The target is a DNA-methyltransferase from Actinomycetes, or possibly one domain of it: MVTTDEQIERVRELVASVPAGRVATYGDIAGAAGLSSARTVGWIMRTDSADLPWHRVVPASGRPASHLARRQLARLELEGVPISGDRIDLTRARHRFPPGSGEHGGEPRADDE

Its binding site is a patch of helices and loops with charged, polar and aromatic side chains. Facing it is a helical minibinder of 74 residues, which starts as: NRPKTKKEQANEIFEKAAEKLDKKYGKGKLDALFEHGMDEIEERMDAIIAAVKKKDVDKVFELFEEAYDAYLAR

Predicted complex (target, then binder):
Amino acid sequence: MVTTDEQIERVRELVASVPAGRVATYGDIAGAAGLSSARTVGWIMRTDSADLPWHRVVPASGRPASHLARRQLARLELEGVPISGDRIDLTRARHRFPPGSGEHGGEPRADDE
Amino acid sequence: NRPKTKKEQANEIFEKAAEKLDKKYGKGKLDALFEHGMDEIEERMDAIIAAVKKKDVDKVFELFEEAYDAYLAR
Repeated sequence: MVTTDEQIERVRELVASVPAGRVATYGDIAGAAGLSSARTVGWIMRTDSADLPWHRVVPASGRPASHLARRQLARLELEGVPISGDRIDLTRARHRFPPGSGEHGGEPRADDE
Repeated sequence: NRPKTKKEQANEIFEKAAEKLDKKYGKGKLDALFEHGMDEIEERMDAIIAAVKKKDVDKVFELFEEAYDAYLAR
């Protein structure tokens, strides 16, 4: 439940690994980091992401918050992310985390819970 | 054990407030707010951050409640 600096750093590393032209959902990052909830990723993105490509982390709906959407979508468009209206095309743009960058390479989390 | 860093302390305050919301409204409500109602969170984000810096779990919880209520009203 309490998020450690090690978990925060792991989230930051995963976000930093998302290349230009790709996106990941808050849930994708949480799963790769071994966290139980996307809200922790959302908090880190708002408080400890100034040096990270935070615009590449998006809601599972593909629709960023309307207060941020103009700037976030504009940055993603400049990077070549396919966007239709206010929706990011996750089918085409979703980044896959390589084995060994998260918990997937060692142990499935869903089976343990 | 070792002293918590400022980042760890801030995340702890955020999560304590999130747990209070989970207890009151059930798990998933805050997650839904972060997924679908981020407008309401973002509108209050500066206040949330300020409350977290003050270690004021109750104020963060109140701001989550306000965001959730506003989200439901839309």

The site includes a target helix bearing R39, T40, W43 and R46, the target's N-terminal segment, and a stretch around S66 and H67. Each mutant is made from the baseline, the best design so far, and compared with it. Every structure and binding effect here is computed rather than measured.

Is the binder mutant L30F likely to gain or lose affinity for the target? Likely neither; predicted affinity holds. Leucine in the binder's second helix rests against target R39, and phenylalanine does the same. Either hydrophobic side chain seems able to cover this part of the arginine, and the baseline keeps leucine.

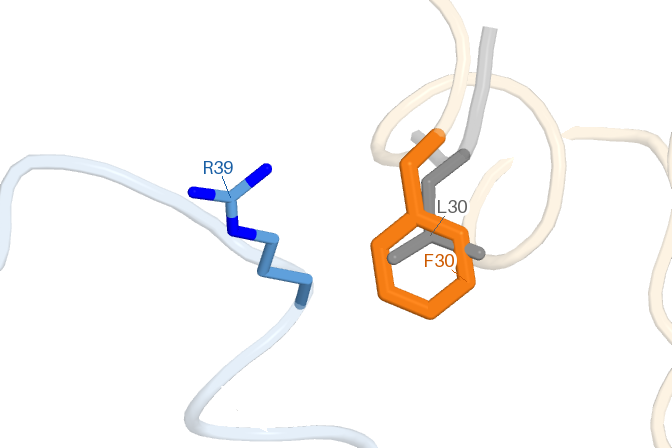
The L30F swap beside target R39, with the old side chain in gray, the new one in orange and the target residue in blue. Throughout, dashed lines are the polar contacts of just the one model drawn; the text follows the consensus of the predictions, so the two can differ.

Should K7Y go into an affinity-maturation round? No; it is predicted to undermine binding severely. K7, in the binder's first helix, lies against target D48 and forms a salt bridge with it, though it also sits near the like-charged target R12. With tyrosine, the binder cannot be placed reliably on the target. The attraction to D48 probably outweighs any relief from removing a positive charge near R12.

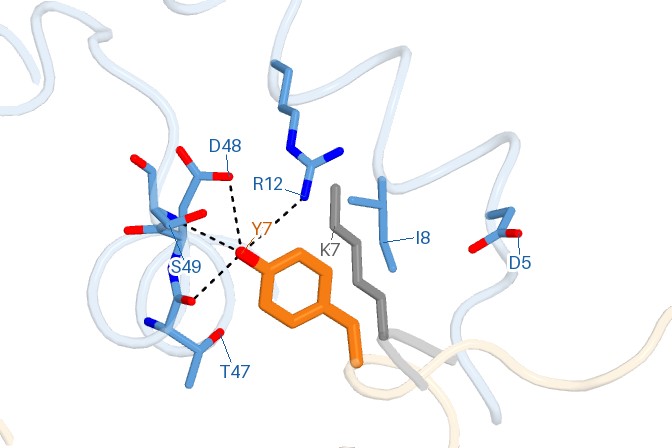
The K7Y swap among target residues including I8, R12 and D48.

Can you tell whether F14V loses or gains affinity relative to the baseline? It loses a great deal of predicted affinity. The ring of F14, in the first helix, nestles against target R39 and W43. The mutant has no dependable bound structure, but a short, branched valine presumably cannot span the surface that the ring covers.

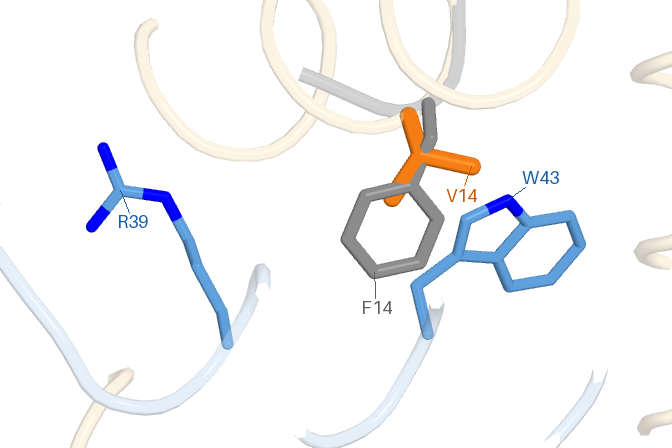
The F14V swap with target R39 and W43.

How does T5H look for binding? Poor; predicted binding deteriorates. T5 sits in the loop before the binder's first helix, where it touches target D5 and hydrogen-bonds to it. How the histidine mutant docks is uncertain. A compact hydroxyl side chain may simply meet this aspartate better than a larger imidazole ring does.

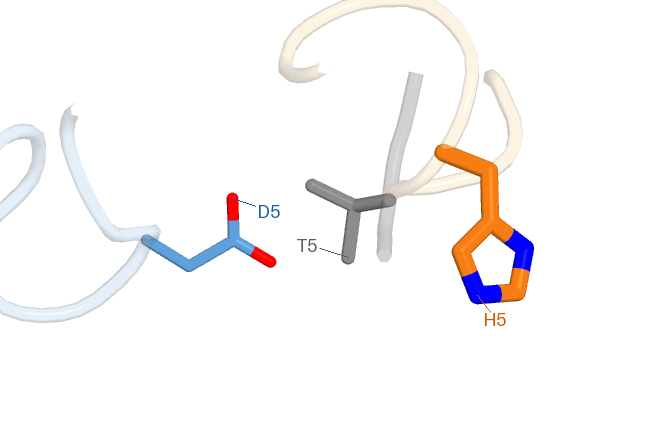
The T5H swap next to target D5.

Is E15D more likely to raise affinity or lower it? It is predicted to lower it. From the first helix, E15 makes a salt bridge with target R39 and a hydrogen bond to target T40. Aspartate keeps the charge but is one methylene shorter, and the mutant settles into no clear binding position. This suggests that the carboxylate needs glutamate's reach.

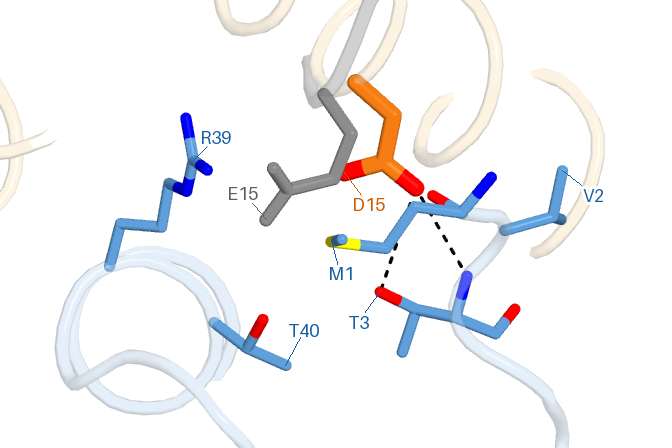
The E15D swap with target R39, T40 and the N-terminal M1, V2 and T3.

Does K7N belong in a maturation round? No; it is expected to weaken binding. Asparagine is polar, but it is neutral and shorter than lysine, so it cannot reproduce the salt bridge to target D48. Its own contacts are unresolved, and the likely lesson is that polarity alone does not replace a long, positive side chain here.

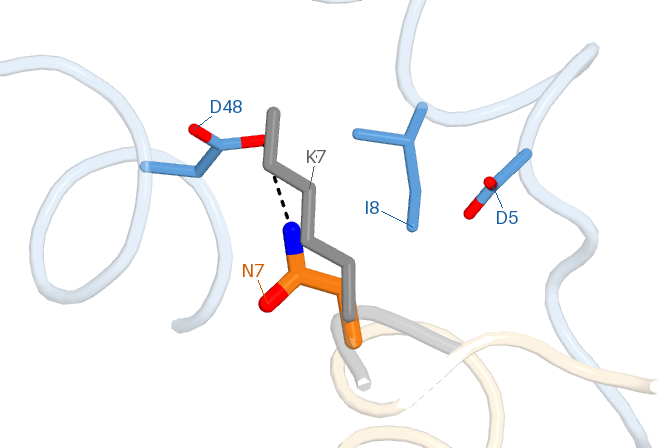
The K7N swap near target D5, I8 and D48.

Would you say D31H loses or gains affinity against the baseline? It loses affinity in the prediction. D31, in the second helix, hydrogen-bonds to target S37 and forms a salt bridge with target R39. Histidine is bulkier and lacks the negative charge, so it plausibly disrupts that arrangement, although the mutant yields no trustworthy complex to confirm this.

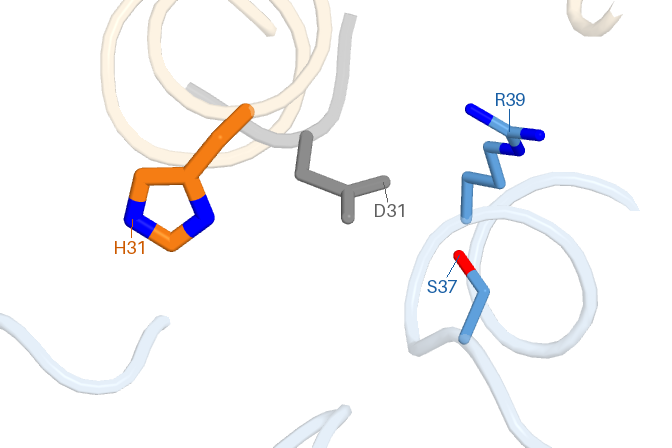
The D31H mutant laid onto the baseline's pose, with target S37 and R39.

What is the outlook for F14I? Very poor; computed binding deteriorates sharply. Isoleucine is strongly hydrophobic, yet it offers no flat face to target R39 and W43 as phenylalanine does, and the binder's placement becomes uncertain. Shape apparently matters at this position as well as greasiness.

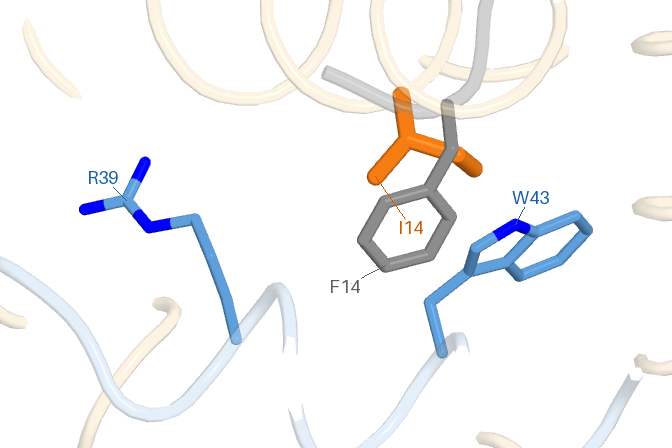
The F14I swap beside target R39 and W43.

Is E43V likely to gain or lose affinity? Probably neither, as modelled affinity stays about level. E43, in the binder's third helix, has no steady partner on the target, and valine only grazes target H67. Nearby, binder D39 loses its packing against target S66 and its hydrogen bond to that residue's backbone. These shifts seem to add up to little, and the baseline stays as it is.

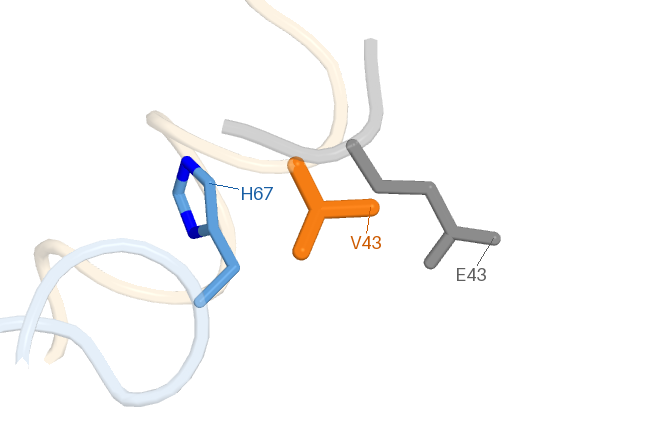
The E43V swap with target H67.

Should E15I be taken into affinity maturation? No; the prediction is that it undermines binding. Isoleucine's side chain can supply neither the salt bridge to target R39 nor the hydrogen bond to target T40. No reliable docking emerges, and a hydrocarbon seems a poor match for this polar spot.

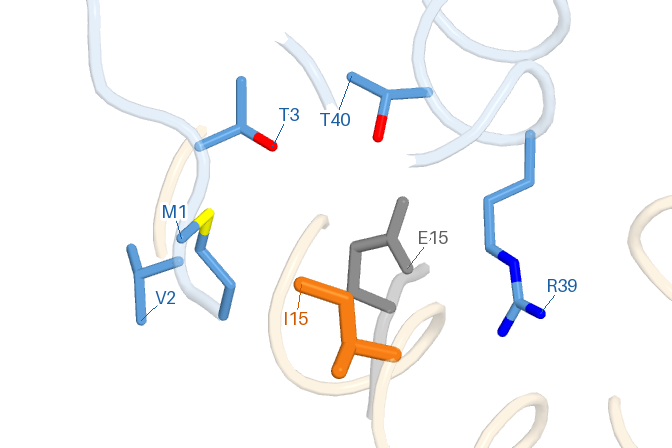
The E15I swap among target M1, V2, T3, R39 and T40.

Can you judge whether E42N loses or gains affinity? Neither gain nor loss is predicted. E42, in the third helix, leans on target R46 and H67 and forms a salt bridge with R46. Asparagine replaces all this with a hydrogen bond to R46. A neutral polar partner appears sufficient here, but with no advantage to the swap, the baseline keeps glutamate.

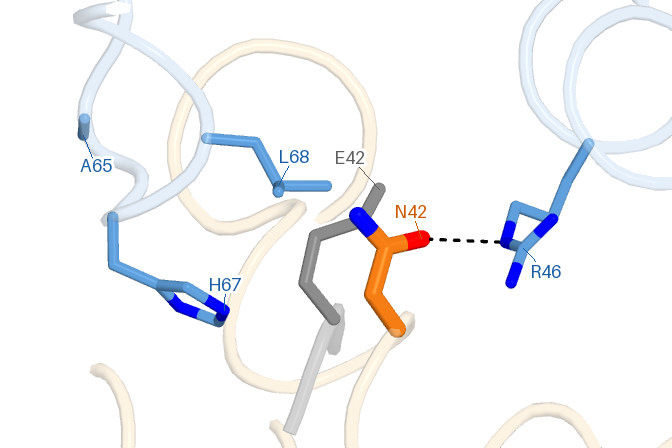
The E42N swap with target R46, A65, H67 and L68.

How does binding look with K7W? Poor; it is expected to deteriorate. Tryptophan offers a broad surface for packing but gives up lysine's charge pairing with target D48. The model is too uncertain to say where the ring goes, and the added bulk does not seem to make up for the missing charge.

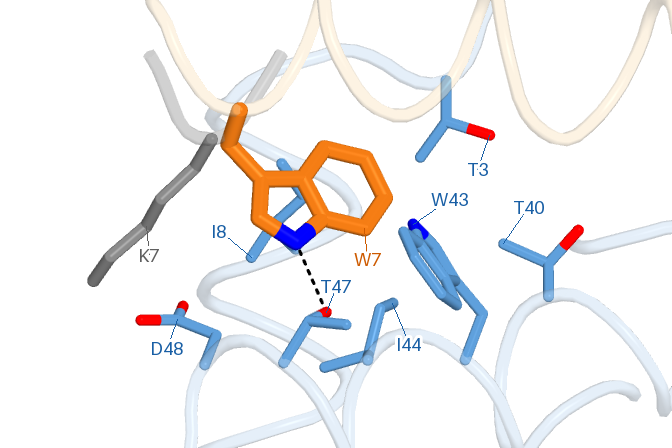
The K7W swap among target residues including I8, W43, T47 and D48.

Is affinity likely to rise or fall with F14L? It is predicted to fall steeply. Leucine suits helices better than valine or isoleucine, yet this mutant also lacks a convincing bound arrangement. That points away from helix stability as the main problem and toward the loss of the ring against target R39 and W43.

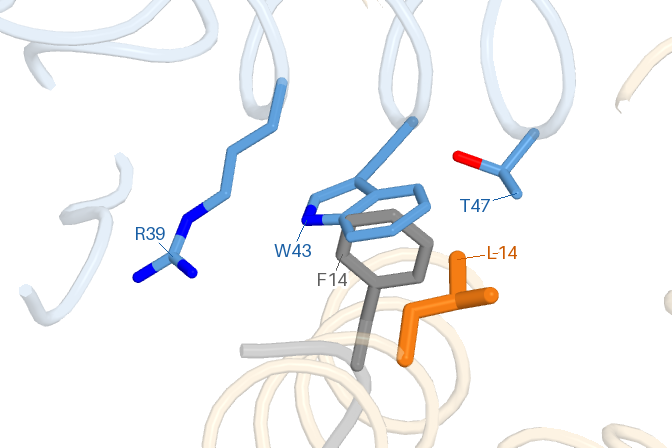
The F14L swap with target R39, W43 and T47.

Is E15K worth a place in a maturation round? No; it badly undermines predicted binding. The swap puts a positive charge where glutamate pairs with target R39 and hydrogen-bonds to target T40. The new contacts cannot be read with confidence, but repulsion from R39 would explain why reversing the charge costs more than shortening the side chain or making it hydrophobic.

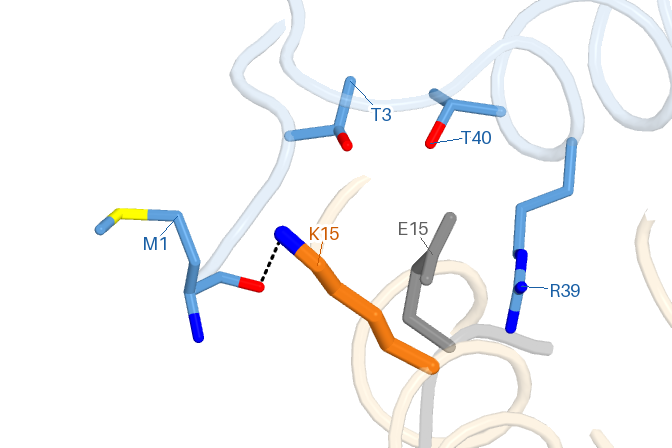
The E15K swap near target M1, T3, R39 and T40.

Does F14R lose or gain affinity relative to the baseline? It loses heavily, by the computed comparison. Arginine has a flat end that can stack on a tryptophan such as target W43, but it would also bring a positive charge beside target R39. The binder finds no well-defined seat, suggesting that a flexible, charged group cannot stand in for the aromatic ring.

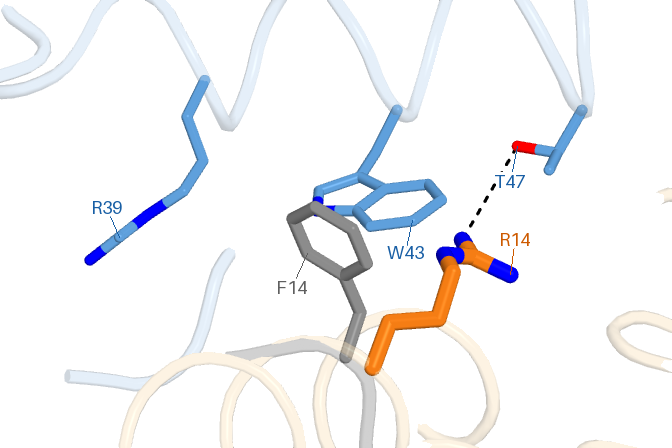
The F14R swap beside target R39, W43 and T47.

How does F14Y look for binding? Very promising: predicted binding improves greatly. Tyrosine keeps the ring against target R39 and W43 and adds a hydrogen bond to the backbone of R39. Elsewhere, binder D31 gains hydrogen bonds to the backbone of target A38 and R39 and now touches A38. Binder E42 stops packing against target R46, and binder I48 loses contact with target W43.

Since tyrosine differs from phenylalanine only by a hydroxyl, a reasonable reading is that this group anchors the ring and helps seat the binder against the start of the target helix. F14Y is carried forward in the new baseline.

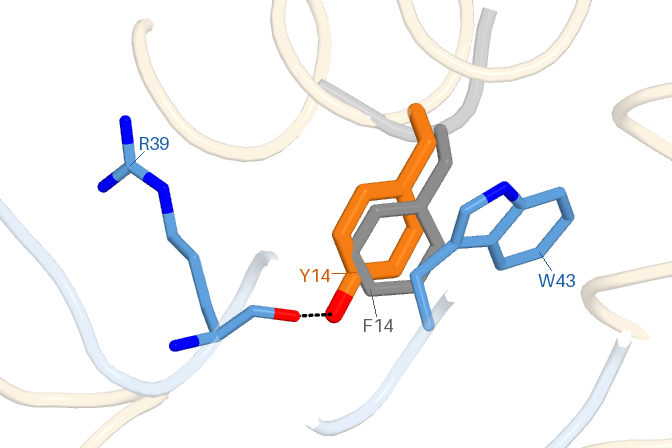
The F14Y swap with target R39 and W43.

On this baseline, is A18G likely to gain or lose affinity? A large loss is predicted. The methyl group of A18, one helical turn from Y14, presses on target R39, which glycine hardly reaches. Binder D31 loses its packing against target S37 and A38, binder N11 trades a hydrogen bond to target T3 for one to W43, and binder F34 picks up contact with A38. The methyl may fill a small but important space beside the arginine, and glycine may also loosen the first helix.

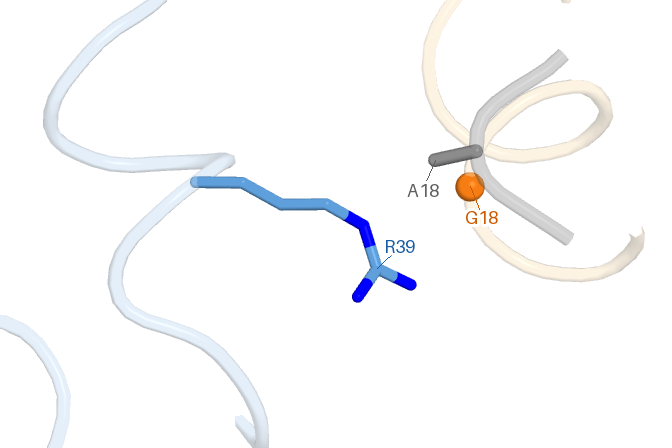
The A18G swap next to target R39.

Should L30G go into the maturation round? No; it is expected to weaken binding drastically. Leucine covers target R39, whereas glycine keeps no lasting contact with the target. Its binder neighbor D31 loses its hydrogen bond and packing with target S37, along with its bond to the A38 backbone. New contacts appear, with binder E15 against target R39, binder D39 against target A65 and binder E43 hydrogen-bonded to target S66, but they evidently do not compensate. Given that phenylalanine is tolerated in the starting design, position 30 seems to need hydrophobic bulk, perhaps also to steady the helix that presents D31.

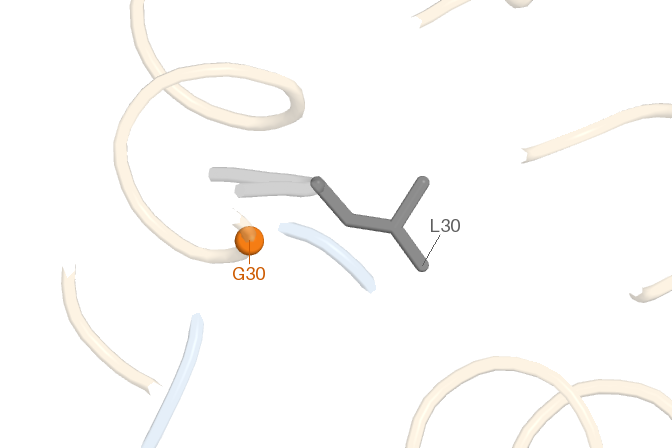
The L30G swap, with the old binder laid onto the new pose and no target residue close enough to be drawn.

Can you tell whether H36Y loses or gains affinity relative to the baseline? It gains predicted affinity. H36, in the second helix, only brushes the target loop residues A60 and S61, while tyrosine settles against both. The larger ring probably closes a gap at this edge of the interface. H36Y joins F14Y in the baseline.

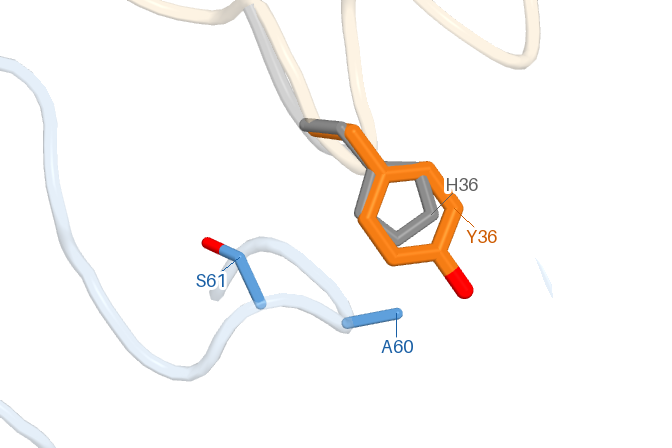
The H36Y swap with target A60 and S61.

The best design overall is F14Y+H36Y, which has a confidently modelled interface and is predicted to bind far better than the start: NRPKTKKEQANEIYEKAAEKLDKKYGKGKLDALFEYGMDEIEERMDAIIAAVKKKDVDKVFELFEEAYDAYLAR

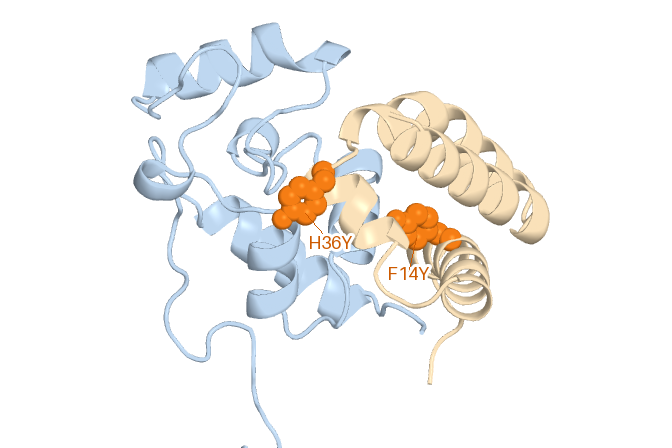
The whole final complex, with the target in pale blue, the binder in pale orange and the F14Y+H36Y side chains as orange spheres.

The predictions favor, above all, a binder that surrounds target R39 and covers the nearby W43. Binder position 14 calls for an aromatic ring, best of those tried a tyrosine that can also bond to the R39 backbone. Around it, they favor a full-length glutamate at 15 for target R39 and T40, alanine over glycine at 18, a bulky hydrophobe at 30, and aspartate at 31 for target S37 and the backbone just beyond it.

Farther out, they favor threonine at binder position 5 for target D5, lysine at 7 for target D48, and tyrosine at 36 against target A60 and S61. Binder positions 42 and 43 look more forgiving, on the evidence of one swap each. Binder E35, M38 and I49 also touch the target in the final model, but their preferences are untested. The changes to avoid are aliphatic or positive side chains at 14, a shorter, hydrophobic or positive one at 15, histidine at 5 or 31, loss of the charge at 7, and glycine where a side chain shelters target R39.